Target, the CRISPR-associated endoribonuclease Cas2 from Methylococcaceae: MSHSKTYLICYDIRDPKRLRRVHRVTRDFATQVQFSVFEAALKQAELDELVSQLRDLIDPEVDCIGFYSLTPECQKIQLGKSAALNGLILV

Starting binder, a nanobody: QVQLVESGGGLVQAEGSLRLSCLVSGDLSGVRNIGWYRQAPGKQREFVARIFSDGDTDYADSVRGRFTISKDNSKKTLYLQMGSLQPEDTAVYYCRLVKRLTYWGQGTQVTVSS

Predicted complex (target, then binder):
Amino acid sequence: MSHSKTYLICYDIRDPKRLRRVHRVTRDFATQVQFSVFEAALKQAELDELVSQLRDLIDPEVDCIGFYSLTPECQKIQLGKSAALNGLILV
Amino acid sequence: QVQLVESGGGLVQAEGSLRLSCLVSGDLSGVRNIGWYRQAPGKQREFVARIFSDGDTDYADSVRGRFTISKDNSKKTLYLQMGSLQPEDTAVYYCRLVKRLTYWGQGTQVTVSS
């Protein structure tokens, strides 16, 4: 049985061209919450695909990307302006 | 979905040339890049060359200046022109297309004899 888990995805990409490419890929899997910060609900196969595509785009000597699994019970606090509030919006 | 069929591999002498083709079919909306990878016996598959949707090209250092990637959109075909071939270029060459998912062809063998 496959189910989605929630991930926080954060990156620091040192080149503007690579940054655009990382952003374009990540936005197809995840919702942006800050400039280099995304939240996603992903099944394992989707996570594996995202990691594979991003690995091919970064320069591992200077760039970094982190994926952090969030529990359903995690507390979220956001201060100030936010580009997206998917984790804070109740529908 | 997307299907990729490579052709043009074969046996060639060192310093020779070869052109690989990859015929692409299926739903091509949203393609981010398309390119070539290769795998020599006992080694991991490695990047060779790719074209991004904005037209930029990227080459592995080991092939820069010897290989040229190009595409013909009307024929839905990706090419790899390989020049100054060396025995170290011997590998199975794979076409790779990236959109939401990654698609691979079956591969074509290139063997460079000394």

The site lies on target helices, where basic K17, R21 and R24 and acidic D28, E46, E49 and D56 accompany polar Q53 and nonpolar V25, F29 and L57. Numbering runs sequentially along each chain, not by an antibody scheme.

All structures and binding outcomes here are computed, not measured. Each round makes substitutions in the template, the best design so far.

## Round 1: F52V

Q: Is the F52V variant predicted to be a poorer binder than the template?

A: Yes, far poorer. In CDR2, F52 rests against target R21 and L57. With valine, no reliable complex emerges, perhaps because its short side chain cannot span that surface.

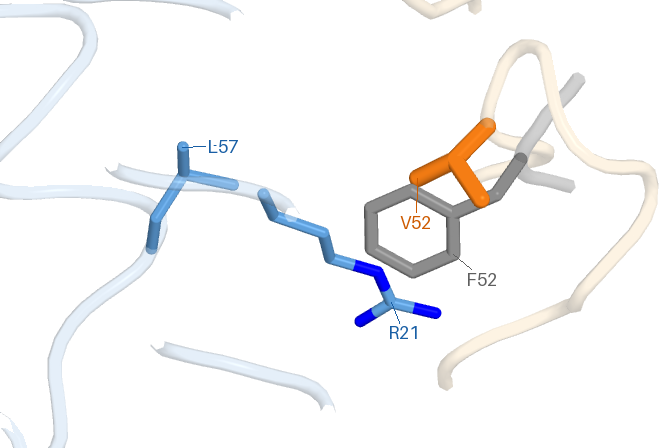
F52V, with the old side chain gray, the new one orange, and target R21 and L57 blue. These views use one predicted model apiece and draw its polar contacts as dashes; the text goes by what most predictions agree on, which may be fewer bonds.

## Round 2: R32S, F52Y, D54T

Q: R32S, F52Y and D54T together would impair recognition. True?

A: True, predicted recognition suffers severely. In the template, R32 of CDR1 touches target V25, forms a salt bridge with D28 and hydrogen-bonds to Q53, while binder F52 and D54 engage target R21. The variant cannot be placed reliably, and no single substitution can be blamed.

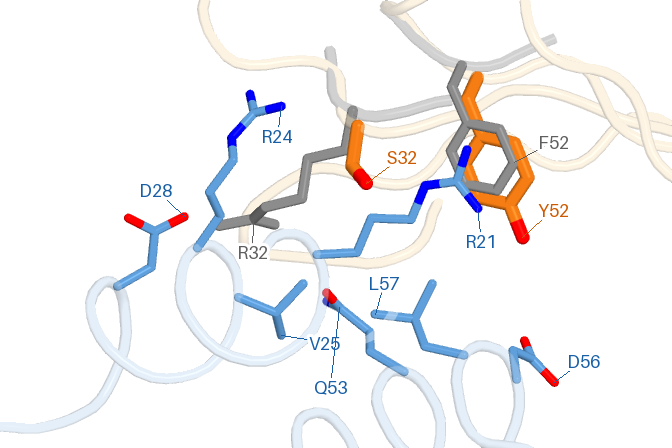
R32S and F52Y among target R21, V25, D28, Q53 and L57.

## Round 3: R96K

Q: Is the R96K variant an improvement over the template?

A: Yes, a predicted improvement, and it becomes the template. Both arginine and lysine at this CDR3 position form a salt bridge with target D56, so the contacts do not explain the gain.

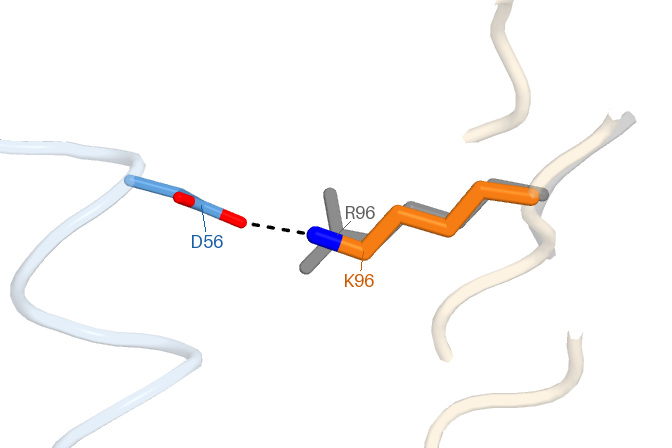
R96K beside target D56.

## Round 4: R100K

Q: Could R100K cost the binder some grip?

A: Yes, the modelled grip loosens, so R100 stays in CDR3. Lysine keeps the contacts with target F29 and Q53 and adds packing and a hydrogen bond at D28, but loses the salt bridge to E46. Arginine's longer reach may be what secures that pairing.

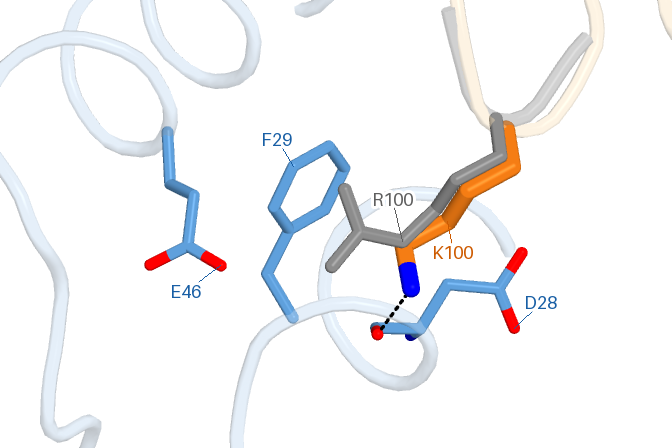
R100K near target D28, F29 and E46.

## Round 5: V98H

Q: Does V98H make the binder stick better?

A: No, predicted binding is much worse. V98 in CDR3 lies against target Q53. Histidine leaves the binding mode uncertain, possibly because its bulkier, polar ring fits that space poorly.

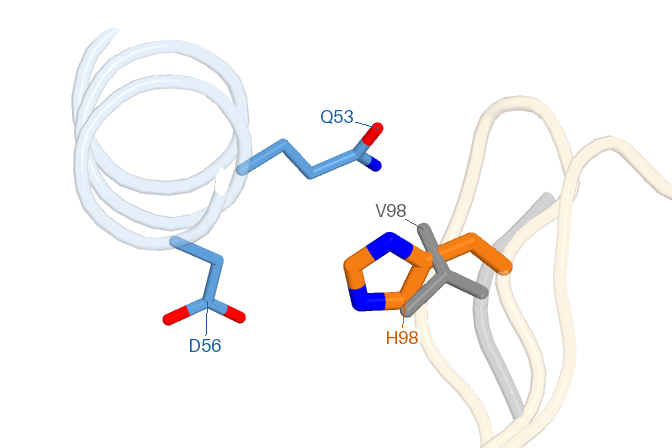
V98H near target Q53 and D56.

## Round 6: R32T, L101R, T102K

Q: How does the variant with R32T, L101R and T102K stack up against the template?

A: Far behind in predicted binding. In the template, L101 and T102 of CDR3 meet target E49 through packing and hydrogen bonds. Positive charges might seem suited to that acid, but the variant, which also gives up R32's pairing with target D28, has no dependable placement.

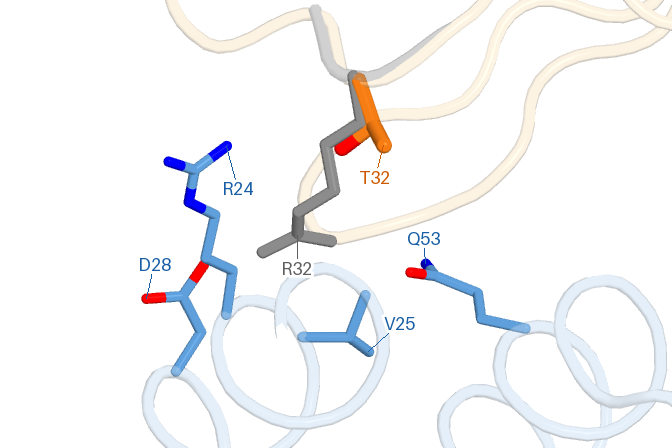
R32T laid onto the template's pose, near target R24, V25, D28 and Q53.

## Round 7: R32W, V98H, R100N

Q: Is the variant with R32W, V98H and R100N a poorer binder?

A: Yes, it is predicted to be far poorer. It removes the arginines that pair with target D28 and E46, and no convincing complex results. V98H is already damaging alone, so this says little about tryptophan or asparagine individually.

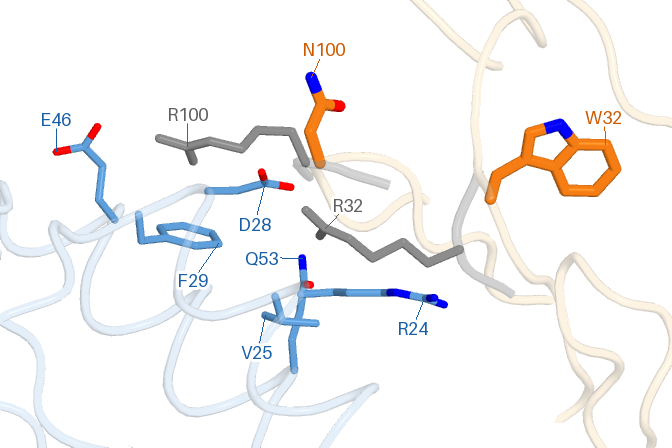
R32W and R100N laid onto the template's pose, near target V25, D28, F29 and E46.

## Round 8: F52Y, K96R, V98E

Q: F52Y, K96R and V98E together would impair recognition. True?

A: True, predicted recognition is impaired. Y52 touches target R21 but loses L57, and K96R undoes an earlier gain. E98 still meets target Q53 but brings negative charge near target D56. Any of these may outweigh the new links from binder R50 to target D56 and from binder T102 to target Q53.

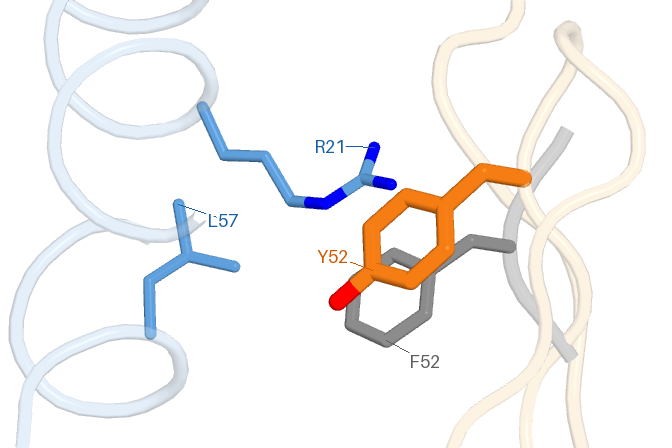
F52Y beside target R21 and L57.

## Round 9: R100P

Q: Is the R100P variant an improvement over the template?

A: No, it is a large predicted step backward. R100 meets target F29 and E46 with its side chain and Q53 with its backbone. Proline lacks the charge and constrains the backbone, either of which could explain why its position on the target is unresolved.

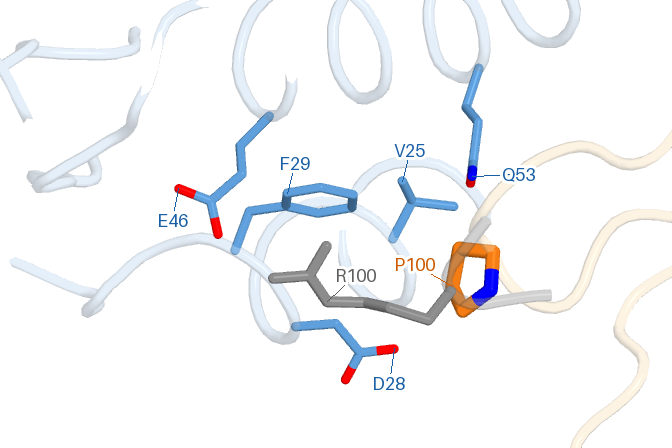
R100P laid onto the template's pose, near target F29, E46 and Q53.

## Round 10: R50F

Q: Could R50F cost the binder some grip?

A: Yes, the modelled grip loosens sharply. R50 in CDR2 hydrogen-bonds to the backbone of target D56. A phenyl ring cannot make that bond, which may be why no trustworthy arrangement emerges.

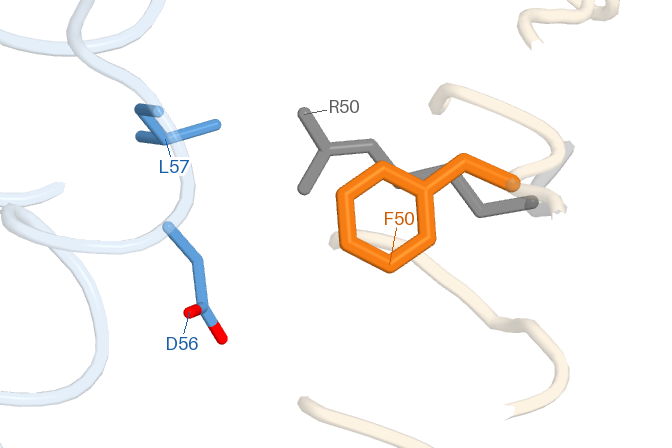
R50F laid onto the template's pose, near target D56 and L57.

## Round 11: R32Y

Q: Does R32Y make the binder stick better?

A: Yes, predicted binding improves, and Y32 joins the template. Tyrosine trades the salt bridge with target D28 for a hydrogen bond and lies against target R24, V25 and Q53. A broad ring with a polar tip seems to suit this mixed patch better than a positive charge.

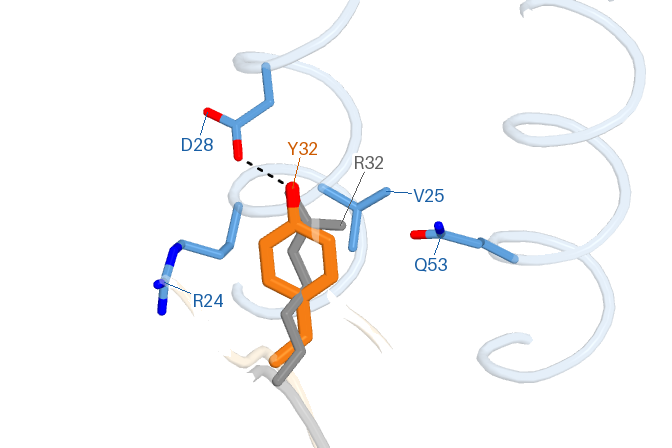
R32Y among target R24, V25, D28 and Q53.

## Round 12: D54N

Q: How does the D54N variant stack up against the template?

A: Far behind in computed binding. D54 in CDR2 forms a salt bridge with target R21. Asparagine is similar in size but neutral, and yields no reliable complex, suggesting that negative charge near R21 matters.

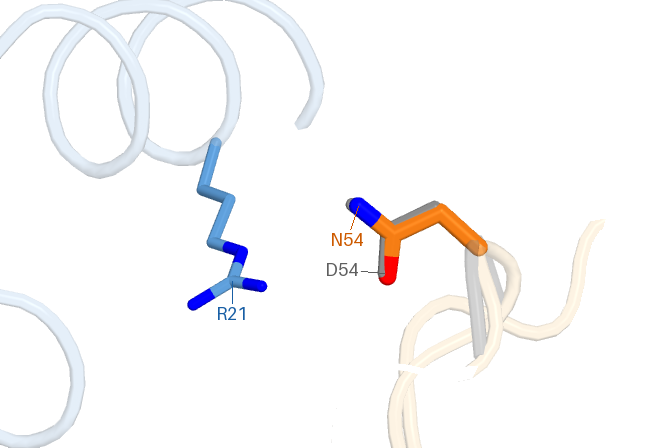
D54N laid onto the template's pose, beside target R21.

## Round 13: F52L

Q: Is the F52L variant a poorer binder than the template?

A: Yes, far poorer by prediction. Like valine, leucine stays hydrophobic yet leaves the binder without a clear placement. The surface formed by target R21 and L57 appears to need a flat aromatic ring.

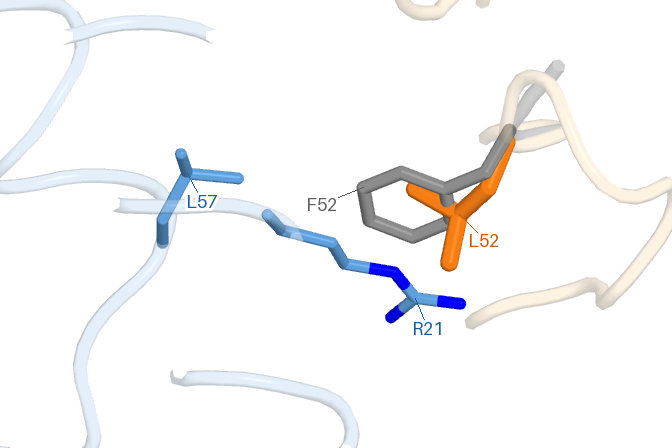
F52L laid onto the template's pose, beside target R21 and L57.

## Round 14: Y32S

Q: Y32S would impair recognition. True?

A: True, predicted recognition falls steeply. Serine keeps a hydroxyl but is probably too short to reach target D28 or cover R24 and V25 as tyrosine does. Its own contacts cannot be assigned with confidence.

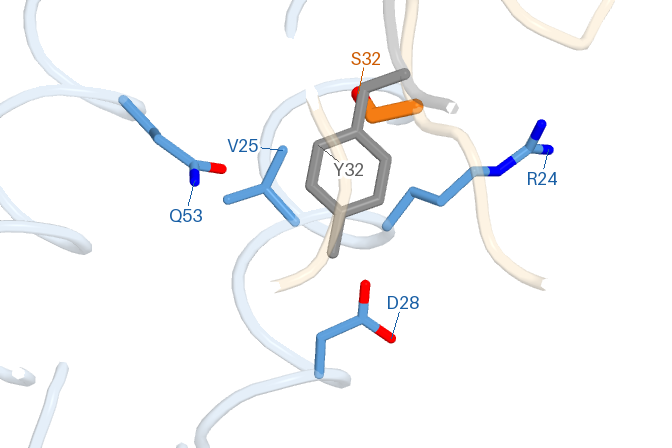
Y32S among target R24, V25, D28 and Q53.

## Round 15: Y32V

Q: Is the Y32V variant an improvement over the template?

A: No, it is a major step backward in predicted binding. Valine offers neither the ring nor a hydrogen bond to target D28, and the complex becomes uncertain. Taken with serine, this suggests that position 32 needs reach.

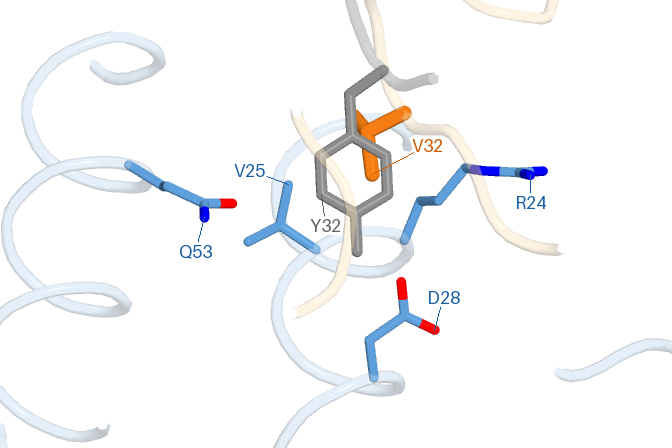
Y32V among target R24, V25, D28 and Q53.

## Round 16: N33Y, T57I, L101S

Q: Could N33Y, T57I and L101S together cost the binder some grip?

A: No, the modelled grip tightens, and all three enter the template. In CDR1, N33 only grazes target L57, whereas Y33 rests on it and hydrogen-bonds to target D56. Before and after, binder position 57 has no lasting contact, and position 101 merely brushes target E49 and Q53. Y33 is thus a plausible contributor, but no variant isolates it.

Elsewhere, binder D58 replaces D54 as a salt-bridge partner of target R21, binder R50 comes near that same positive residue, and Y32 loses its packing against target Q53.

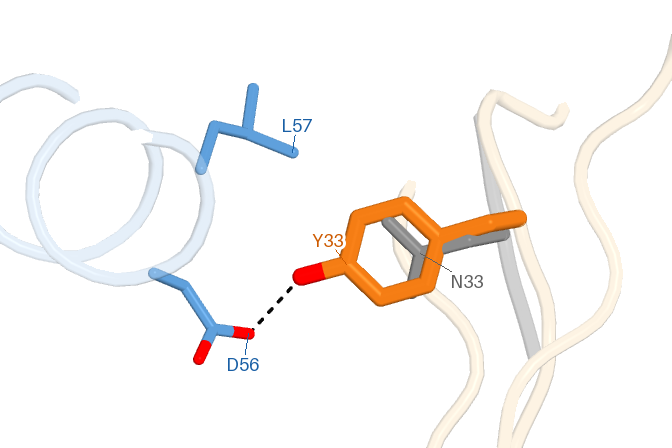
N33Y beside target D56 and L57.

## Round 17: Y32H, F52Q, T102Y

Q: Do Y32H, F52Q and T102Y together make the binder stick better?

A: No, predicted binding is much worse. The substitutions shrink the ring on target R24, V25 and D28, remove the ring on R21 and L57, and add bulk at E49. No credible complex emerges, and their effects cannot be separated.

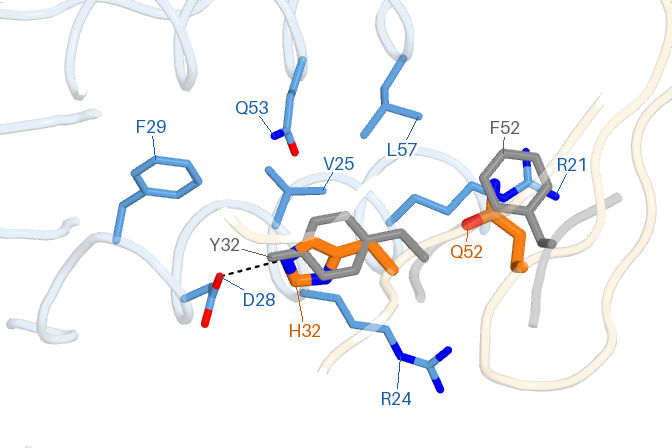
Y32H and F52Q among target R21, R24, V25, D28 and L57.

## What the predictions favor

The best design comes from round 16. It carries R32Y, N33Y, T57I, R96K and L101S, has a confidently modelled interface, and is predicted to bind far better than the start.

Final binder: QVQLVESGGGLVQAEGSLRLSCLVSGDLSGVYYIGWYRQAPGKQREFVARIFSDGDIDYADSVRGRFTISKDNSKKTLYLQMGSLQPEDTAVYYCKLVKRSTYWGQGTQVTVSS

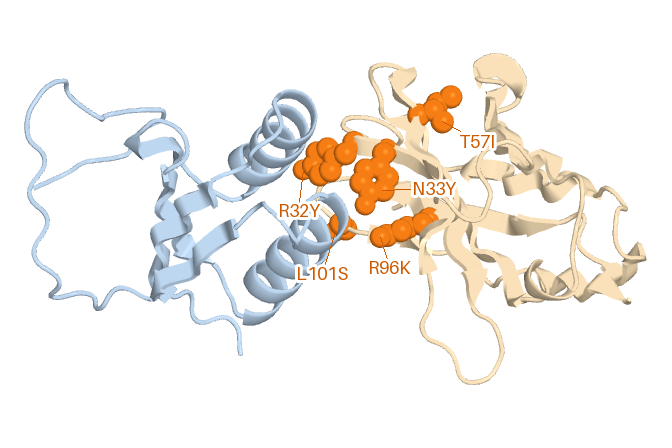
The final complex, with the target pale blue, the binder pale orange and the changed side chains as orange spheres.

The predictions favor aromatic rings against the target's helices: binder Y32 on target R24, V25 and D28, and binder F52 on target R21 and L57. Binder Y33 on target D56 and L57 fits the pattern, though it is untested alone.

They also favor complementary charges. Binder acids face target K17 and R21 (D56 and D58 in the final design, D54 earlier), while binder K96 pairs with target D56 and binder R100 with target E46. Lysine is preferred at 96 and arginine at 100, so the two are not interchangeable. Hydrogen bonds complete the interface, from binder R50 and framework Y37 to target D56, from the backbone of binder K99 and R100 to target Q53, and from binder T102 to target E49.

On the binder, the predictions argue against small side chains at 32, aliphatic ones at 52, phenylalanine at 50, histidine in place of compact V98, proline at 100, and neutralizing an acid that pairs with target R21.